User: A leucine just before the end of my target's chain nestles against a helix of my minibinder. The target is a DUF433 domain-containing protein from an Acidobacteriota bacterium.

Target: MAVAATSYEHIAIDENGVPQIVGANTKVVEVVVHMRASGISAEQLAVELPHLTPAQIHSAMAYYWDHKDELDADVARRREYAERMRREMGQPPIVGKLRQQGLI

Starting binder: QLKIDPGNFPKSVEEVVEEVSDEDNPDSDDLLRTIAFMNDEDVHKFRDSKNPKKRLIYKIKMELLKLKRGQPPDLKKIKKLRDELMKALNQ

Computed backbone of the complex, before any changes:
């Protein structure tokens, strides 16, 4: 549930300070990451994710560009963590067990 | 004061793993990560497998795939299925 309104239609801040699309159970950064990863337009994304409207997506993008440094830092921190975990962990023991049992 | 239900917000795979984490069994966290990164087409073939472990993997993967569609996974279901699969793997 949204805690604080913003000046952007459809965008509010949740209890954790995270910008989200009101009523859509979707964070602004998740829209941005999805569009960048797939290279699609807001209209194409609305077709793929029918719980989002183009208006909601465009508002999320506008919010992102106005808060770009803060939101990019959060995305980068999450990517860096995932890469470090992959590098440091190697192949976890559970992967060996799955392979031994013919599951991968 | 009052917690907002986090199940209404989309989550990354790592956020799901952290929310259902079992501190006493780190292999269970790695199991979820491994399933999340398994090839989607290969896992879809597990749907009707005669191997119950493959069917469990399929069910977990389907919940995790909700994240790609911006939909919240059922965290209680993921935890239950993960624990069932861990038990089966250790038999």
């Amino acid at each position: 549930m949204a805690v604080a309104a913003t000046s952007y239609e459809h965008i509010a801040i949740d209890e954790n300070g995270v910008p989200q699309i009101v009523g859509a159970n979707t964070k602004v950064v998740e829209v941005v990451v999805h569009m960048r990863a797939s290279g699609i337009s807001a209209e194409q994304l609305a077709v793929e994710l029918p719980h989002l409207t183009p208006a909601q997506i465009h508002s999320a993008m506008a919010y992102y560009w106005d808060h770009k440094d803060e939101l990019d830092a959060d995305v980068a921190r999450r990517r860096e963590y995932a890469e470090r975990m992959r590098r440091e962990m190697g192949q976890p023991p559970i992967v060996g067990k799955l392979r031994q049992q013919g599951l991968i | 004061q009052l917690k907002i239900d986090p199940g209404n917000f989309p989550k990354s795979v790592e956020e799901v793993v952290e929310e259902v984490s079992d501190e006493d069994n780190p292999d269970s966290d790695d199991l979820l990560r491994t399933i999340a990164f398994m090839n989607d087409e290969d896992v879809h073939k597990f749907r009707d497998s005669k191997n119950p472990k493959k069917r469990l993997i399929y069910k977990i993967k389907m919940e995790l795939l909700k994240l790609k569609r911006g939909q919240p996974p059922d965290l209680k279901k993921i935890k239950k299925l993960r624990d069932e699969l861990m038990k089966a793997l250790n038999q």

What holds them together?

Reply: All structures and outcomes here are computed, and none is measured. That leucine, target L103, meets binder K53, K54 and I57. Binder L31, T34 and L89 gather around target L98, while binder K53 and N90 hydrogen-bond to target Q101 and K97, respectively.

User: What does I4->V/K11->R do to the binder?

Reply: It ranks about the same, so the parent sequence stays. Neither loop position 4 nor position 11 in helix 1 holds the target, before or after. The pose shifts toward target V33, H34 and R79 without evident benefit.

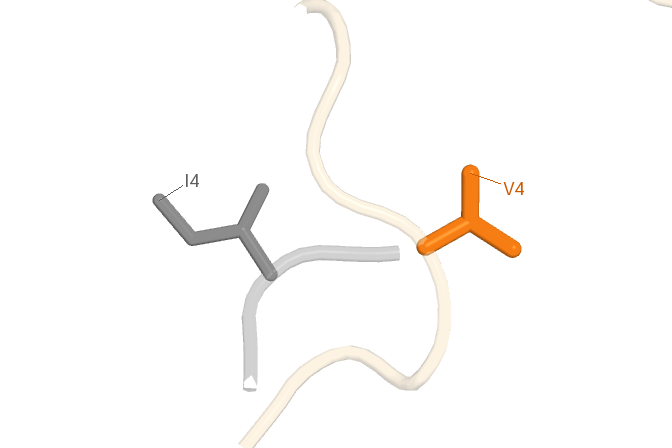
I4->V, with no target residue near enough to draw; close-ups show old side chains gray, new ones orange and target residues blue. Dashes in these pictures mark polar contacts in a single prediction; the text follows the consensus of the predictions, so the two can differ.

User: And I4->N/K53->R?

Reply: Predicted affinity holds level, despite a shifted pose. Position 4 remains out of contact, and in helix 4 arginine reproduces lysine's hydrogen bond to target Q101 and its packing against L103.

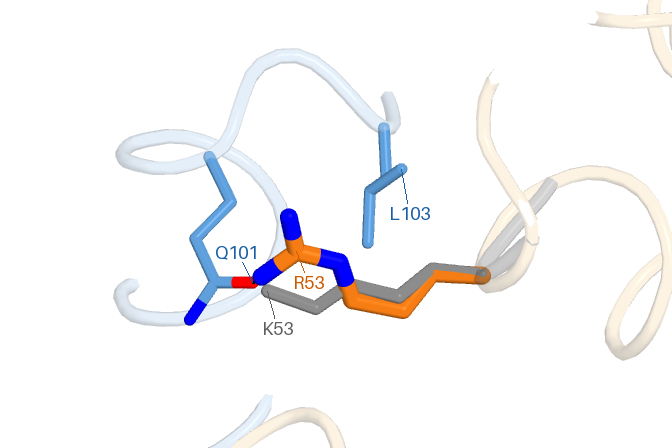
K53->R with target Q101 and L103.

User: How about L31->Y/K54->L?

Reply: This candidate ranks worse, and its placement is uncertain. In the parent sequence, L31 in helix 2 rests on target I94 and L98, and K54 in helix 4 on L103. Tyrosine may be too bulky, though either edit could be responsible.

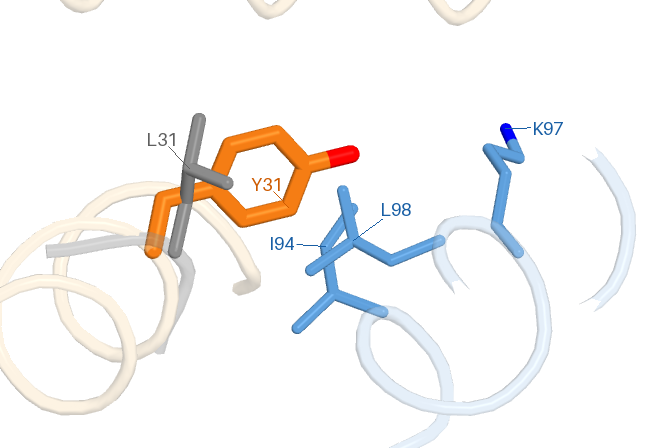
L31->Y overlaid on the earlier pose, with target I94, K97 and L98.

User: What about V20->T/H44->F?

Reply: Predicted affinity rises sharply, making this the parent sequence. Position 20 in helix 1 stays off the target. In helix 3, histidine had no lasting contact, whereas phenylalanine lies against target V33 and H34. The pose shifts, adding hydrogen bonds from binder N39 to target R79 and, through backbone, from binder F37 to target R86. Burying the nonpolar ring probably helps, though the edits come together.

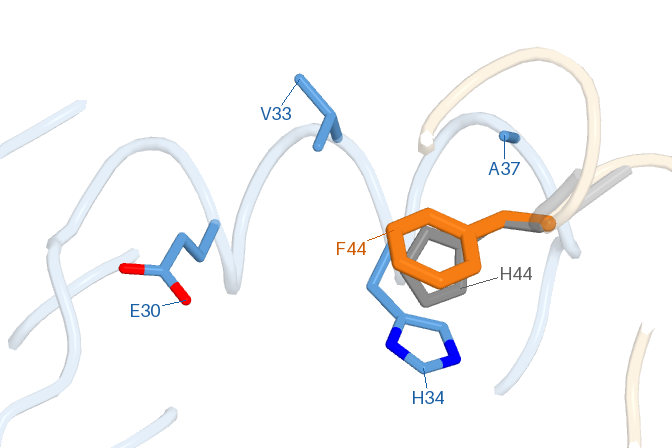
H44->F with target E30, V33, H34 and A37.

User: Suppose I make F44->Q/K68->E?

Reply: It ranks far worse, with no reliable placement. Polar glutamine replaces the ring that covered target V33 and H34, the likelier cause, since K68 in helix 4 only grazed target N25.

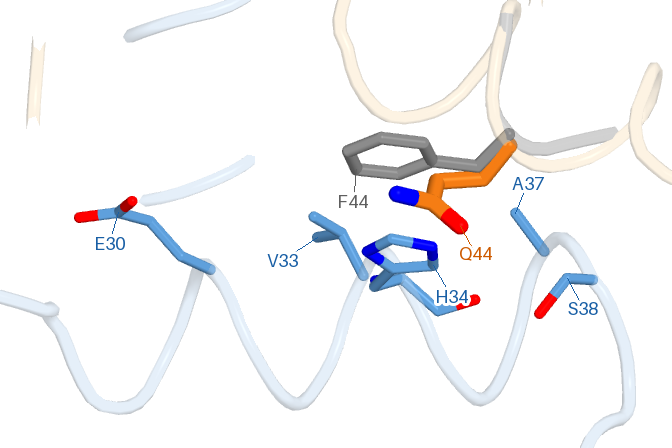
F44->Q overlaid on the earlier pose, with target V33, H34 and neighbors.

User: And P10->K/T34->V?

Reply: This ranks better and becomes the parent sequence. K10 in helix 1 just brushes target M85. In helix 2, threonine touched target V95 and L98; valine touches M89 and L98. Swapping a hydroxyl for a methyl plausibly suits these greasy neighbors, although neither edit is tested alone. Binder F37 also settles on target M85, giving up its bond to R86.

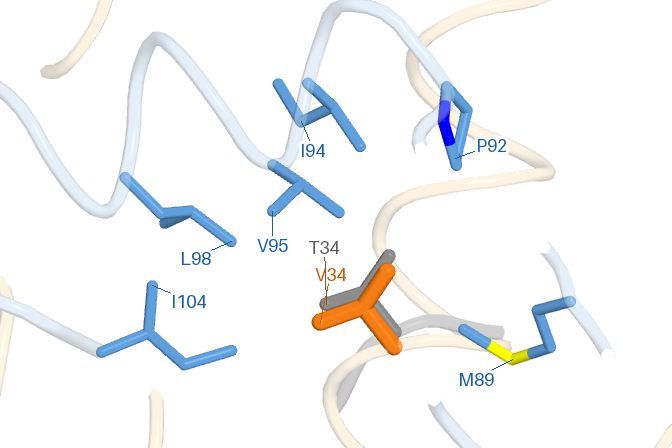
T34->V with target M89, V95, L98 and neighbors.

User: What happens with D48->F/Y58->R?

Reply: The ranking hardly moves, so the parent sequence stays. At loop position 48, phenylalanine packs against target S38 and I40, which aspartate only skimmed. In helix 4, arginine trades tyrosine's hydrogen bonds to target H34 and E48 for a salt bridge with E48. Gains and losses may cancel.

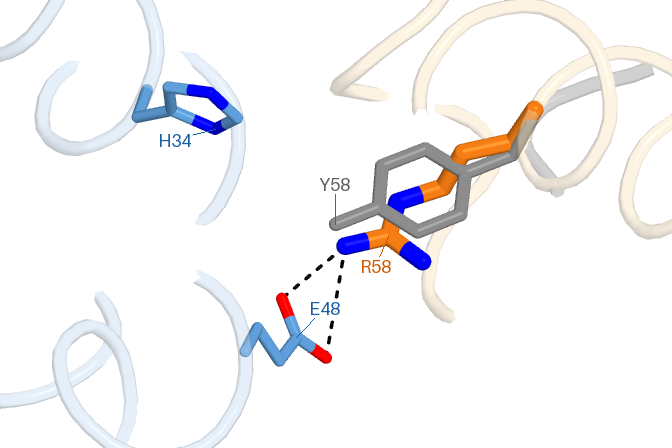
Y58->R with target H34 and E48.

User: Q71->Y/L89->K?

Reply: Predicted affinity falls. The loop tyrosine leans more fully on target H51 than glutamine did, but lysine in helix 5 loses leucine's packing on target K97 and L98 and its backbone bond to Q101. A charge probably suits that nonpolar patch poorly.

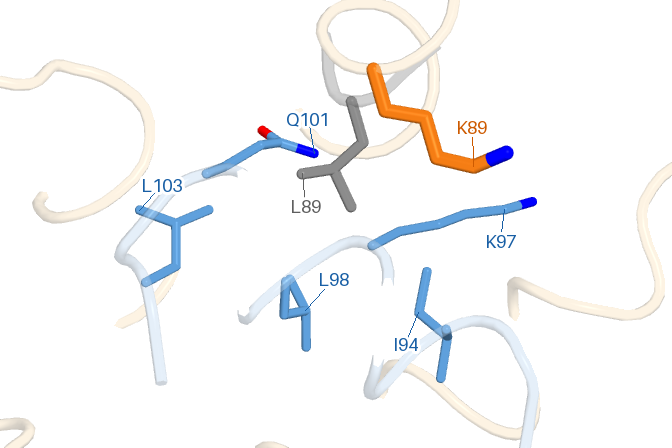
L89->K with target K97, L98, Q101 and neighbors.

User: How does Y58->T/R69->T fare?

Reply: It ranks worse. Both helix 4 side chains get shorter, apparently too short: T58 no longer reaches target H34 or E48, and T69 keeps the backbone bond to target N25 but loses H51.

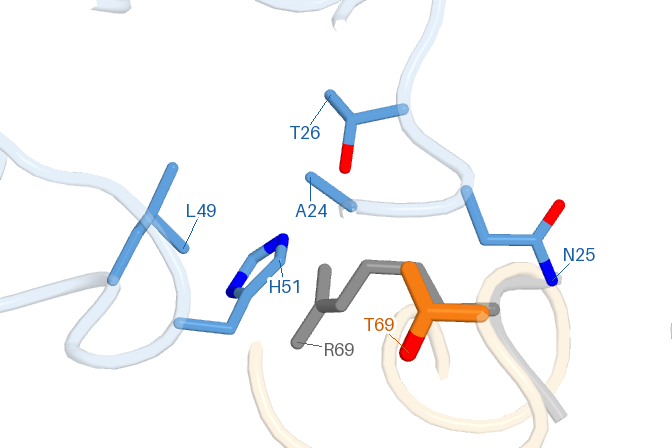
R69->T with target N25, H51 and neighbors.

User: And F37->H/D42->S?

Reply: Predicted affinity drops. Histidine in helix 2 touches target M89 instead of M85, and serine in helix 3 forfeits aspartate's salt bridge with target R79. Binder N39 also leaves R79, although binder E41 pairs with it. Poorer methionine packing or the rearranged charges could be responsible.

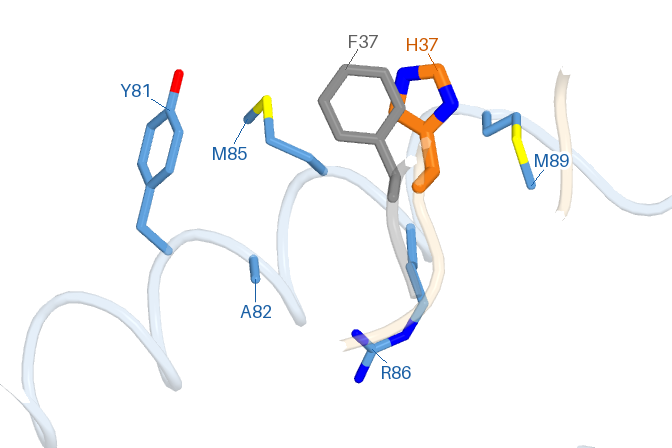
F37->H with target M85, M89 and neighbors.

User: What of N39->D/Q71->E?

Reply: It ranks level with the parent sequence. In the loop, D39 turns a hydrogen bond to target R79 into a salt bridge, and binder E41 joins in as D42 lets go, suggesting that R79 simply exchanges partners. Position 71 loses only a faint touch on target H51.

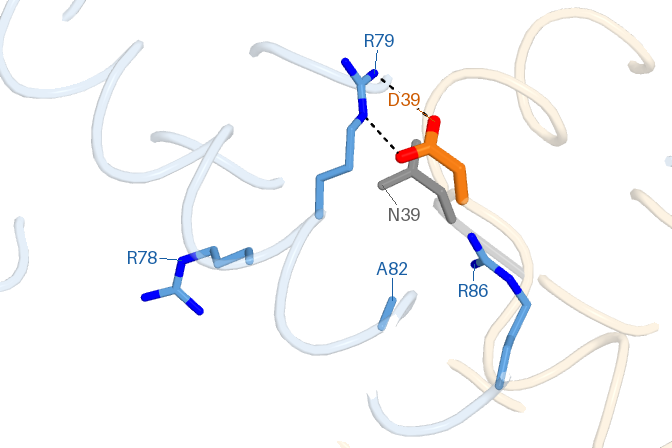
N39->D with target R78, R79, A82 and R86.

User: F37->W/K54->I?

Reply: This one ranks worse. Tryptophan extends beyond target M85 to Y81 and A82, with a backbone bond to R86, while isoleucine keeps lysine's contact with target L103. Binder N39 switches its hydrogen bond from target R79 to R86, but the contacts don't clearly explain the decline.

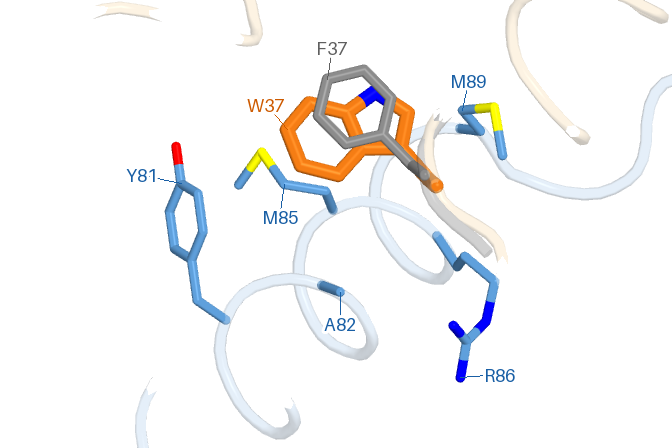
F37->W with target Y81, A82, M85, R86 and M89.

User: What does L31->Y/K68->L give?

Reply: Predicted affinity falls. Position 68 grazes target N25 and E30 either way. Tyrosine keeps target I94 but loses L98, as does binder V34. Both candidates carrying Y31 fare worse, suggesting that leucine fits this spot better.

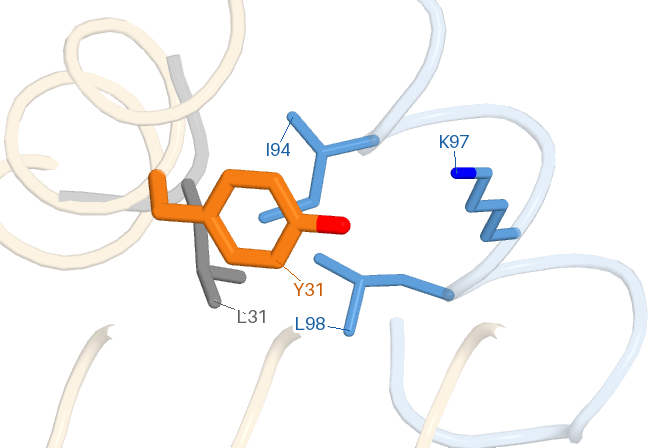
L31->Y with target I94, K97 and L98.

User: And F44->E/F46->M?

Reply: It ranks far worse. Position 46, also in helix 3, stays marginal to target L103. Glutamate abandons target V33 and H34, the pose shifts, and binder F37 and N39 lose their partners. As with glutamine, removing the nonpolar ring seems to unseat the binder.

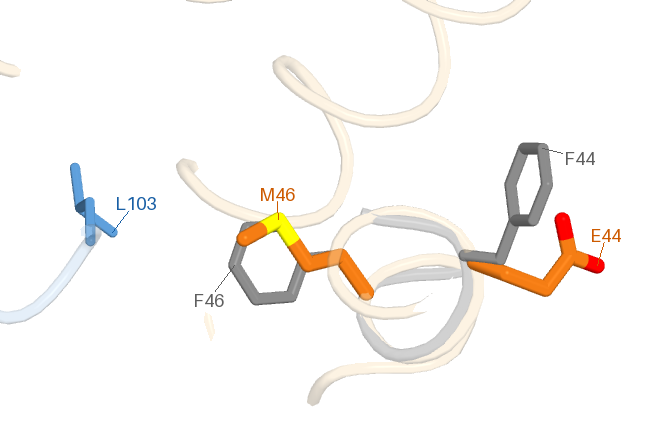
F44->E/F46->M with target L103.

User: How about E41->D/R47->L?

Reply: Predicted affinity is essentially unchanged. In helix 3, D41 pairs with target R79, whereas glutamate paired with R36 and touched V33. Leucine loses arginine's salt bridge to target E48 but still packs on I40 and E48. Those original charge pairs therefore look replaceable.

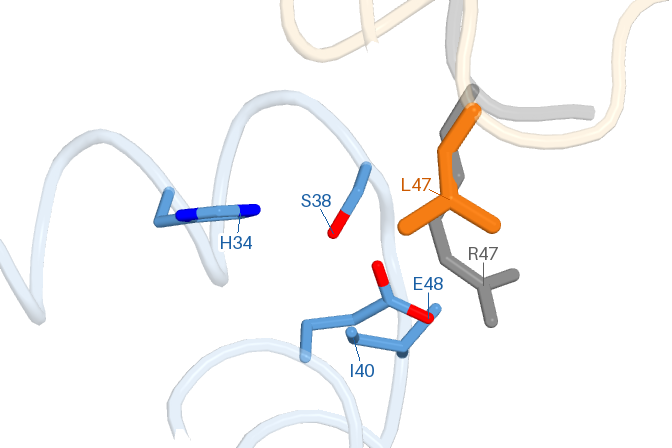
R47->L with target H34, S38, I40 and E48.

User: K45->E/K53->I?

Reply: The candidate ranks worse. Position 45 in helix 3 still rests on target A37, despite its reversed charge. Isoleucine keeps target L103 but cannot hydrogen-bond to Q101, and binder L89 loses its Q101 bond too. Since arginine was tolerated at 53, a long hydrogen-bond donor may matter there.

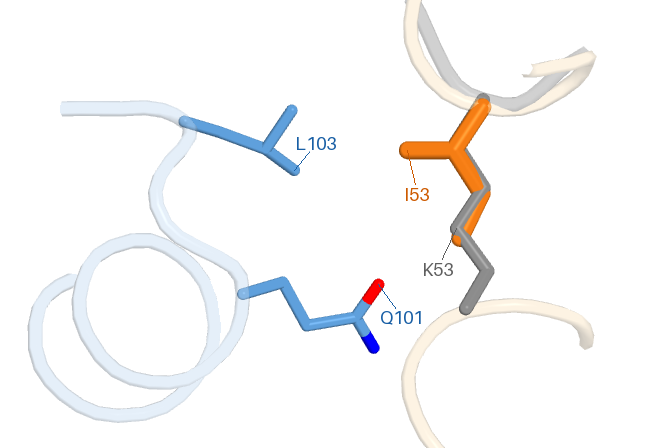
K53->I with target Q101 and L103.

User: What about D42->E/R69->K?

Reply: Predicted affinity falls steeply, although both charges are preserved. The longer E42 loses target R79, as does binder N39. Lysine still bonds to target N25 and gains a salt bridge with E30, but leaves H51. Side-chain shape seems to matter beyond charge, at one position or both.

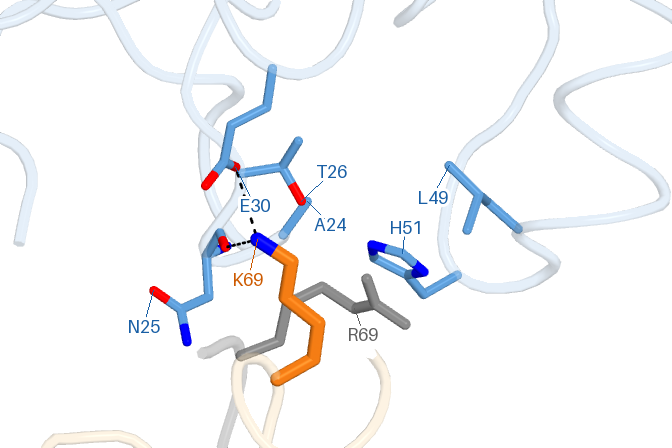
R69->K with target N25, E30, H51 and neighbors.

User: And L31->T/K54->E?

Reply: It ranks worse. The smaller, polar threonine loses target L98 and only skims I94, probably leaving that patch underfilled. Glutamate still touches target L103, though its charge could contribute.

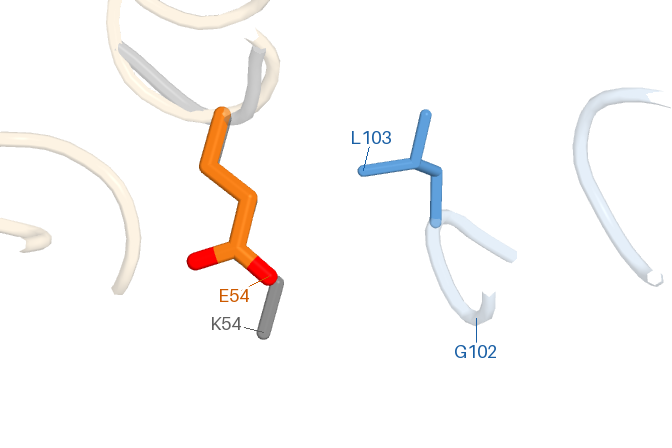
K54->E with target G102 and L103.

User: What comes of E41->K/R47->K?

Reply: It ranks far worse. Neither lysine holds the target, so the salt bridges to target R36 and E48 vanish, and the shifted pose loses contacts with M85 and R79. Aspartate was tolerated at 41, so a positive charge near the target's arginines is a plausible cause.

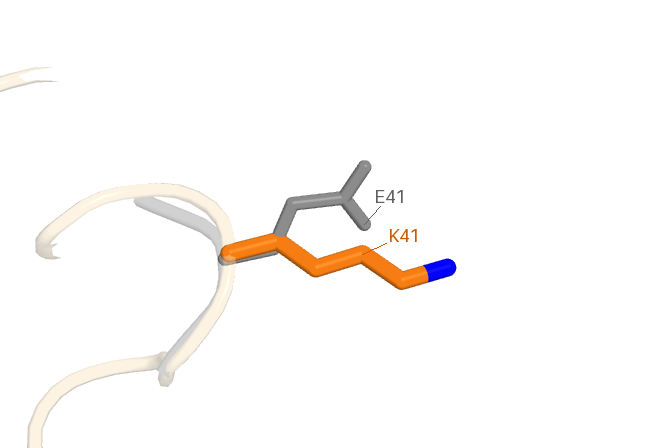
E41->K, with no target residue near enough to draw.

User: Which design comes out on top?

Reply: The parent sequence carrying P10->K/V20->T/T34->V/H44->F ranks far better than the start, with a confidently predicted interface.

Its sequence: QLKIDPGNFKKSVEEVVEETSDEDNPDSDDLLRVIAFMNDEDVFKFRDSKNPKKRLIYKIKMELLKLKRGQPPDLKKIKKLRDELMKALNQ

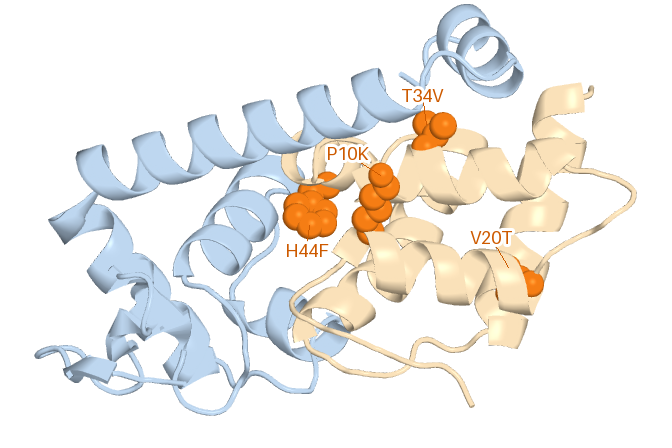
The final complex, with the target pale blue, the binder pale orange and side chains that differ from the start as orange spheres.

User: So what does this target want from a binder?

Reply: The predictions favor nonpolar cover on two patches: binder F44 on target V33 and H34, and binder L31, V34 and L89 around target L98, with binder F37 on nearby M85.

Around these, they favor binder lysine or arginine at 53 for target Q101, tyrosine or arginine at 58 for target E48, and arginine at 69 for target H51. Facing target R36 and R79, they favor asparagine or aspartate at binder 39, an acid at 41 and aspartate at 42.

Because every edit comes paired, these preferences are inferences. They argue against polar replacements at binder 44, lysine at 41 or 89, tyrosine or threonine at 31, and histidine or tryptophan at 37.